Q: The target is a CoA-binding protein from Bacteroidota, possibly just one domain of it: MKIIPTVVLGVSRNPERFANQAVKALINYGHPVYAVGKEDFIWDGTEVHSTWDKVFDVHTVTIYLRPELQKVHQEKILSIKPQRIIFNPGTFNPQLAEAALEAGIEVLEECTLVMLSSGQF

The starting binder is a nanobody: EVQLVESGGGLVKPGGSLRLSCAASGFTFSSYSLAWFRQAPGKEREFVSAIITSGITDYADSVKGRFTISRDNAKNSLYLQMNSLRAEDTAVYYCAAKPRRRYRVRVLENYDYWGQGTLVTVSS

Modelled complex:
Amino acid sequence: MKIIPTVVLGVSRNPERFANQAVKALINYGHPVYAVGKEDFIWDGTEVHSTWDKVFDVHTVTIYLRPELQKVHQEKILSIKPQRIIFNPGTFNPQLAEAALEAGIEVLEECTLVMLSSGQF
Amino acid sequence: EVQLVESGGGLVKPGGSLRLSCAASGFTFSSYSLAWFRQAPGKEREFVSAIITSGITDYADSVKGRFTISRDNAKNSLYLQMNSLRAEDTAVYYCAAKPRRRYRVRVLENYDYWGQGTLVTVSS
């Protein structure tokens, strides 16, 4: 089984949000997780940071932010040079997607939770 | 050489208090997240509390409200203030250090450096 270090962008204090569910699911499937959100806190034993300073060796960035909220993260996402970006439903950002494709990064419009449960992650 | 040395353990009656200390050397203390774990006889080592590099803390449910973790980066020291102690708190307490890149604070395998432990006995 492949180990896929993953950034989850959009984690909050609200456990019902899909970003938070994705953190739990990724951990349950054995993937290292970097949780990025608006605030610094610890949620369910996982550090959540508002900056990208501790993010290294990332394969996938999965996005749970509306497109307008992604702007402040675009430089950091591109600079860490992930192999893949996943835009979850409602998050597709044409500007980030185009920049990612130009940089050789795979772009998917998929539900991460479905990919995990179906073995396609 | 990395060293973590716990102190402050001892015998205390239920309801009492103890303060544990952990002196660190051989690494850049301020760059590591720190935690206390404990192991009762015949049981697996379990998470007690963590304090990450930013000072944010996490506590096991069984100790929340009774234990307070703190760190002093100038003294390369980690502390655990234990109040309202109970018999079930009896254990060897271990200091541990985790690199920043590992986000899960409660997972023993994420901690690279460990002390040898200090015994806390809570008994009538």

Where do they meet?

A: The binder's CDR2 and CDR3 loops lie against target strands carrying Tyr34, Phe41, Ile42, Glu47 and His49, and target loops carrying Asp40, Gly45 and Lys54. Numbering is sequential along each chain rather than by an antibody scheme. Every structure and binding outcome here is computed, not measured.

Q: Call the best design so far the parent sequence. Would p.Pro99Ser, in CDR3, change how it binds?

A: Yes, the mutant is predicted to bind far more weakly. Binder Pro99 has no steady target contact, and the mutant has no reliable placement, so contacts don't explain the loss.

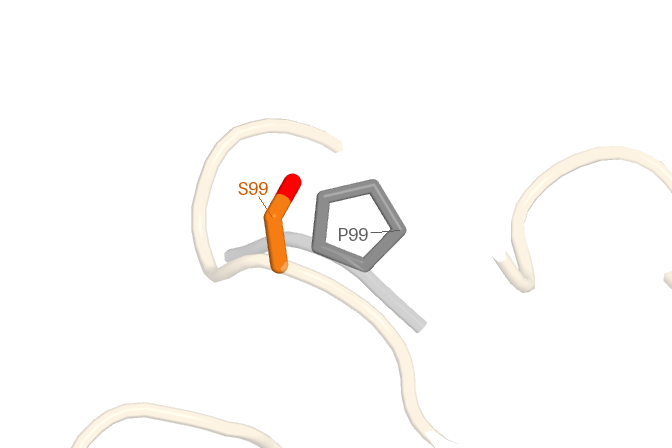
Binder p.Pro99Ser is shown with the old side chain gray and the new one orange; target residues, blue in close-ups, are too distant to appear. The close-ups each come from a single predicted structure, whose polar contacts are dashed; a bond that most other predictions lack is treated as absent in the text.

Q: Does p.Arg106Thr, in CDR3, improve, impair or maintain binding?

A: It is expected to maintain it. Binder Arg106 rests against target Gly45, which threonine only grazes, so that contact seems to matter little. The parent sequence stays.

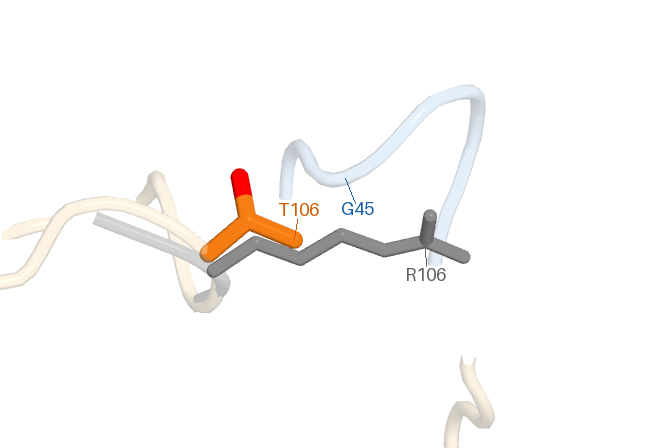
Binder p.Arg106Thr is shown with target Gly45.

Q: Is p.Val105Ala, next door, affinity-enhancing, affinity-reducing or neutral?

A: Strongly affinity-reducing, as modelled. Binder Val105 nestles against target Ile42, Gly45 and Glu47, with a backbone-to-backbone hydrogen bond to Gly45. The mutant cannot be placed confidently; alanine may be too small to support that pairing.

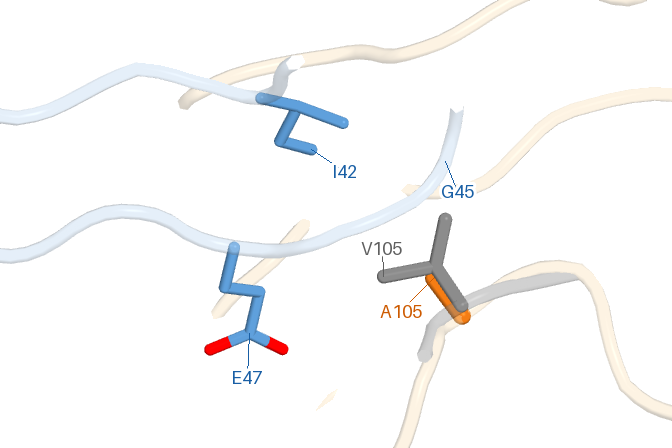
Binder p.Val105Ala is overlaid on the parent pose with target Ile42, Gly45 and Glu47.

Q: Is binding preserved with p.Asp58Ala, in CDR2?

A: No, predicted binding falls sharply. Binder Asp58 lies against target Ile42, and the mutant has no dependable pose. Losing that packing or the carboxylate could be responsible.

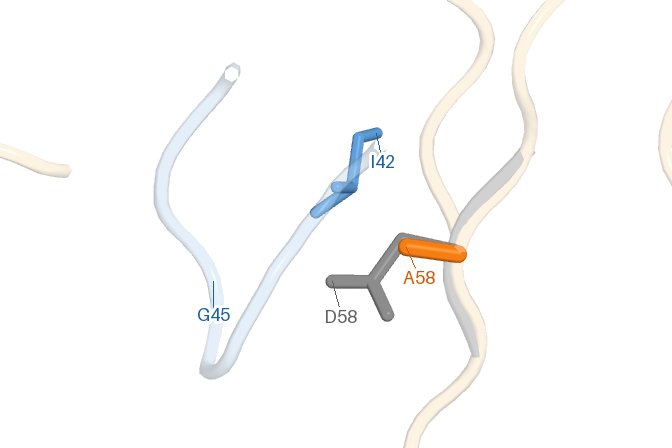
Binder p.Asp58Ala is overlaid on the parent pose with target Ile42 and Gly45.

Q: Would p.Ser33Tyr, in CDR1, bind any differently from the parent sequence?

A: Yes, far more weakly in the prediction. Binder Ser33 just brushes target Glu47. No convincing complex emerges with tyrosine, perhaps because its ring lacks room.

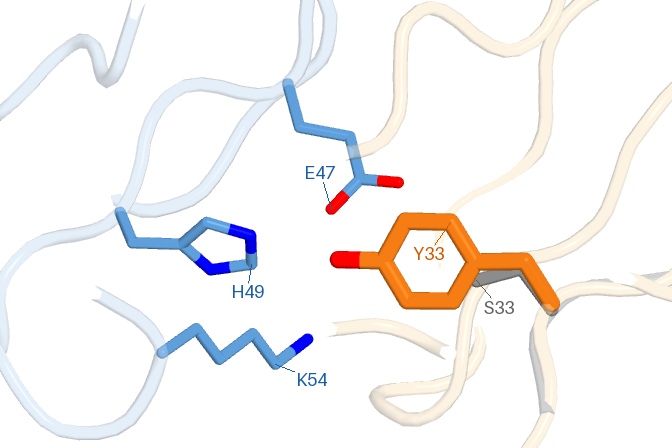
Binder p.Ser33Tyr is overlaid on the parent pose with target Glu47, His49 and Lys54.

Q: What is the estimate for p.Thr53Phe, in CDR2?

A: It is expected to impair binding. Binder Thr53 hydrogen-bonds to target Lys54, and the mutant's placement is uncertain. Phenylalanine removes the hydroxyl and adds bulk, either of which might hurt.

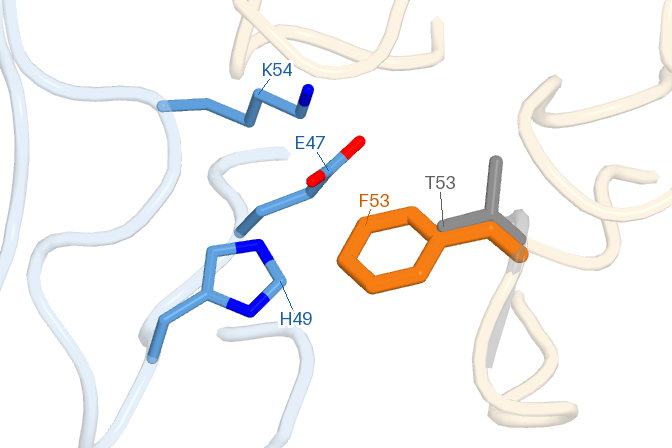
Binder p.Thr53Phe is shown with target Glu47, His49 and Lys54.

Q: How would you classify p.Val105Ser, in CDR3?

A: As strongly affinity-reducing in the prediction. Like alanine, serine yields no trustworthy pose. Both results suggest that valine's branched, nonpolar bulk matters against target Ile42.

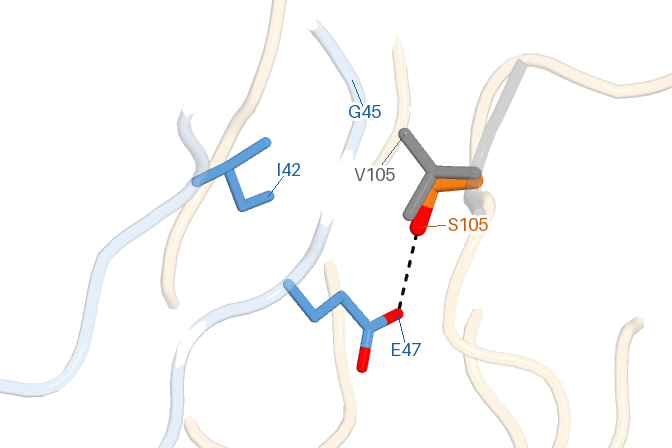
Binder p.Val105Ser is shown with target Ile42, Gly45 and Glu47.

Q: Is binding preserved with p.Arg100Asp, in CDR3?

A: Preserved and greatly improved, as computed. Binder Arg100 holds its positive charge against target Lys54, also positive. Aspartate keeps the contact and forms a salt bridge, apparently turning repulsion into attraction. This mutant becomes the parent sequence.

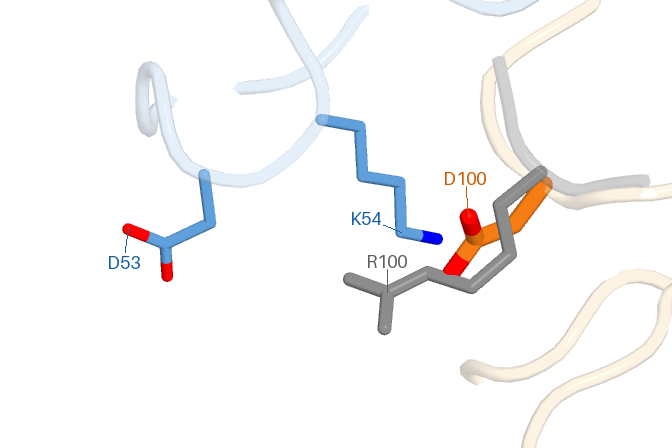
Binder p.Arg100Asp is shown with target Asp53 and Lys54.

Q: Would p.Ile52Leu, in CDR2, make a difference to binding?

A: Yes, it is predicted to weaken it. Binder Ile52 leans on target Glu47, while leucine also reaches target Ile42. The contacts don't explain the decline, though isoleucine's branching may fit better.

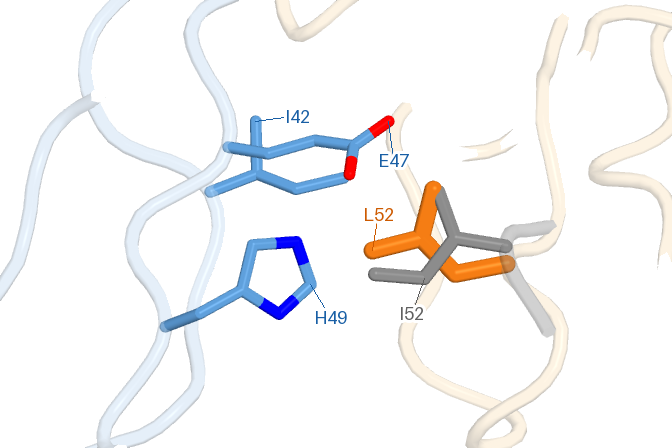
Binder p.Ile52Leu is shown with target Ile42, Glu47 and His49.

Q: Does p.Asp100Asn, in CDR3, improve, impair or maintain binding?

A: It is expected to impair it. Asparagine still touches target Lys54 but loses the salt bridge. Since it matches aspartate closely in size, charge is the likely cause.

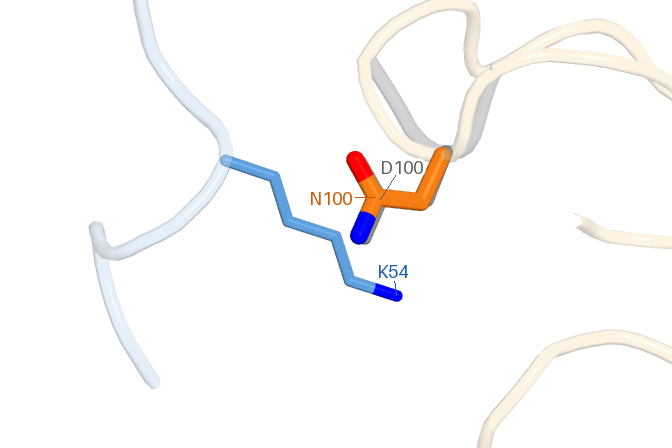
Binder p.Asp100Asn is shown with target Lys54.

Q: Which class fits p.Ile56Arg, in CDR2?

A: Strongly affinity-reducing, by prediction. Binder Ile56 sits against target Asp40, Phe41 and Ile42, whereas the mutant has no well-defined position. A long, charged side chain probably suits this partly hydrophobic patch poorly, despite the nearby acid.

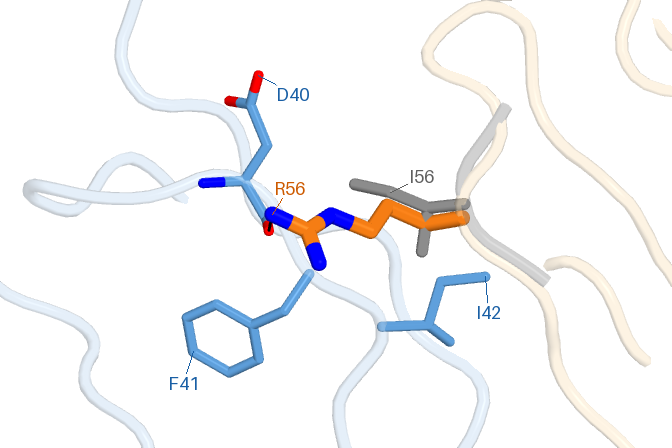
Binder p.Ile56Arg is shown with target Asp40, Phe41 and Ile42.

Q: Is binding preserved with p.Ile56Val?

A: Preserved and improved, as modelled. Valine, one carbon smaller, touches the same target residues. Elsewhere, binder Ser33 gains a hydrogen bond to target Glu47, binder Ser54 meets target Asp40, and binder Tyr103 hydrogen-bonds to the backbone of target Lys54. The smaller side chain may let the binder settle closer. This replacement joins the parent sequence.

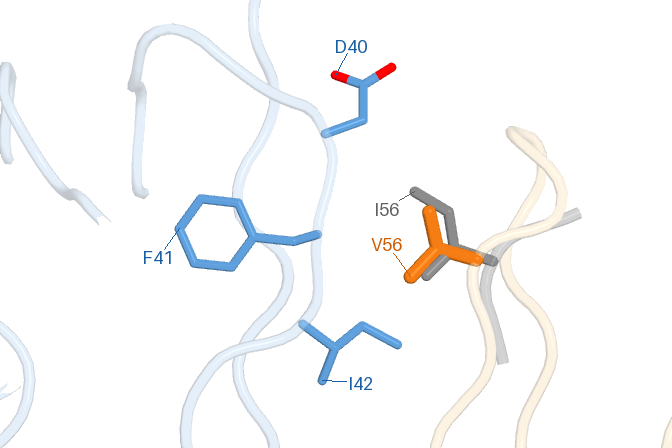
Binder p.Ile56Val is shown with target Asp40, Phe41 and Ile42.

Q: Would p.Lys98Tyr, in CDR3, bind any differently?

A: Yes, far more weakly, as computed. Binder Lys98's salt bridge with target Glu47 gives way to a hydrogen bond. Binder Ser33 also loses its bond to that glutamate, and binder Tyr103 leaves target Tyr34 and Ala35. The charge pair may therefore steady its surroundings.

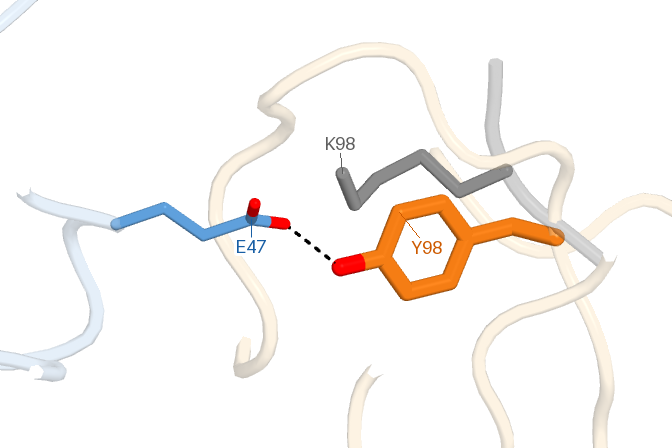
Binder p.Lys98Tyr is shown with target Glu47.

Q: What is the estimate for p.Pro99Ser on the current parent sequence?

A: It is expected to improve binding, and it carries forward. Unlike proline, binder Ser99 engages target Lys54, through a backbone hydrogen bond. The pose shifts: binder Ser31's backbone also bonds to that lysine, and binder Arg101 trades target Phe56 for Tyr34 and a hydrogen bond to Ala35's backbone. Packing is lost between binder Asp100 and target Lys54, and between binder Tyr103 and target Tyr34.

This replacement fares badly in the starting design, so its benefit seems to depend on binder Asp100, Val56 or both.

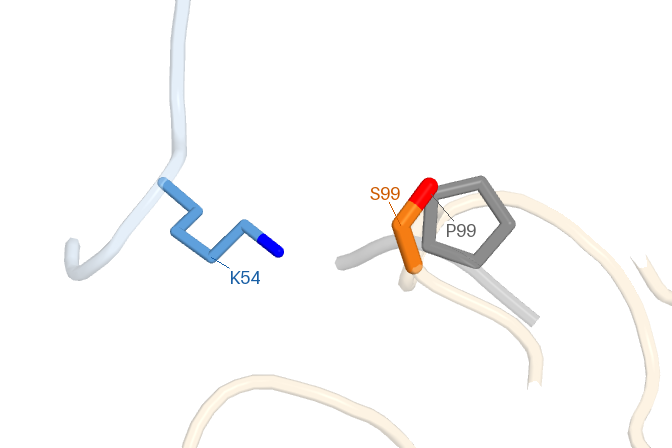
Binder p.Pro99Ser is shown with target Lys54.

Q: How would you classify p.Leu34Met, in CDR1?

A: As neutral in the prediction. Neither side chain steadily touches the target. Binder Arg101 picks up target Val55 without evident benefit, and the parent sequence stays.

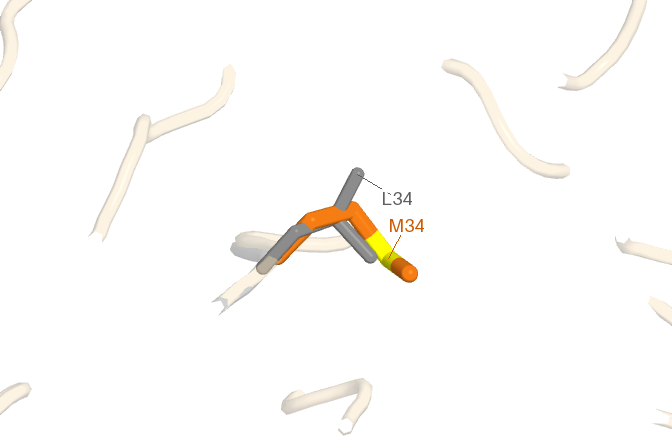
Binder p.Leu34Met is shown with no target residue close enough to draw.

Q: Is binding preserved with p.Arg101Ile, in CDR3?

A: Yes, predicted binding is essentially unchanged. Binder Arg101 lies against target Tyr34 and His49 and hydrogen-bonds to the target backbone at Ala35, Thr51 and Asp53. Isoleucine gives up those bonds but touches target Tyr34, Glu47, His49 and Lys54, which may compensate. The parent sequence keeps arginine.

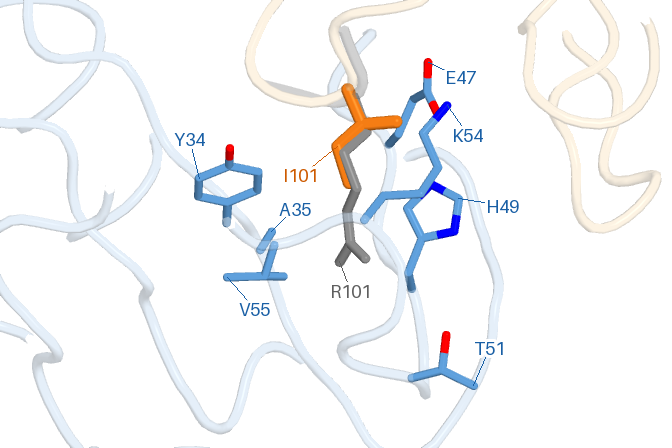
Binder p.Arg101Ile is shown with target residues including Tyr34, Glu47, His49 and Lys54.

Q: Would p.Arg101Pro bind any differently from the parent sequence?

A: Yes, more strongly, as modelled, so it is kept. Proline rests on target Tyr34 and Lys54, while binder Asp100 and Arg102 gain contact with target Phe56. Its ring may hold CDR3 in a shape that outweighs arginine's lost hydrogen bonds.

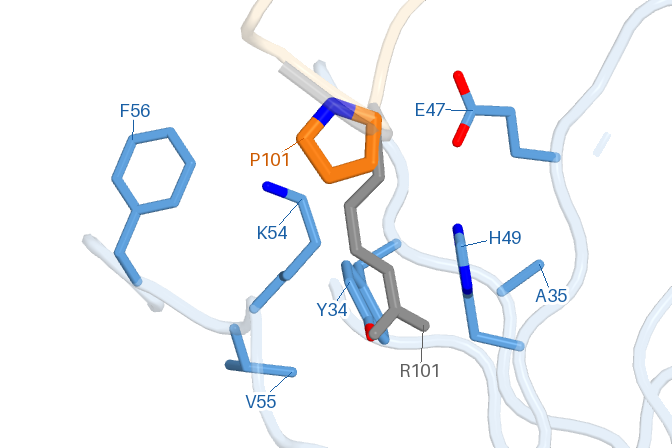
Binder p.Arg101Pro is shown with target residues including Tyr34, Lys54 and Phe56.

Q: Which design ranks highest overall?

A: The one combining p.Ile56Val, p.Pro99Ser, p.Arg100Asp and p.Arg101Pro: EVQLVESGGGLVKPGGSLRLSCAASGFTFSSYSLAWFRQAPGKEREFVSAIITSGVTDYADSVKGRFTISRDNAKNSLYLQMNSLRAEDTAVYYCAAKSDPRYRVRVLENYDYWGQGTLVTVSS

Its interface is confidently modelled, and it is predicted to bind far better than the start.

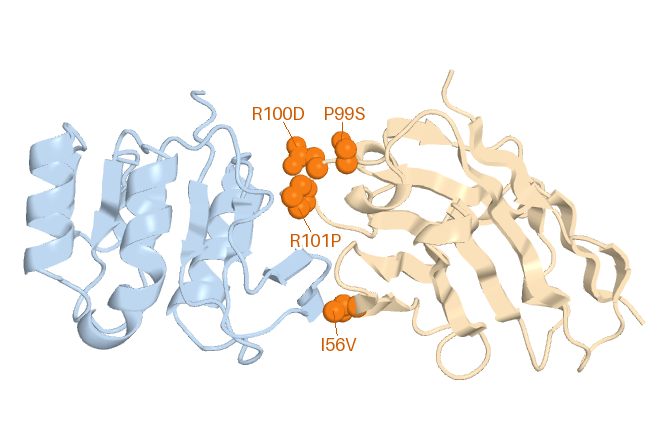
The whole complex shows the target in pale blue and the binder in pale orange, with side chains that differ from the start as orange spheres.

Q: What does this target want from a binder?

A: The predictions favor branched, nonpolar side chains around target Phe41, Ile42 and Gly45, supplied by binder Ile52, Val56 and Val105, with Asp58 alongside. At target Glu47, they favor a positive partner, binder Lys98, and a small hydrogen-bond donor, binder Ser33.

Near target Lys54, they favor binder Ser99, Asp100 and Pro101, with the serine helping only in the later background. The aspartate's advantage appears alongside a salt bridge, but in the final complex it rests on target Phe56 instead. That complex also has binder Arg102 spanning target Pro32 to Tyr34 and Phe56, and binder Arg104 salt-bridging target Asp44, though no mutant tests either.

The predictions argue against bulky rings at binder positions 33, 53 and 98, arginine at 56 or 100, leucine at 52, and smaller side chains at 58 or 105.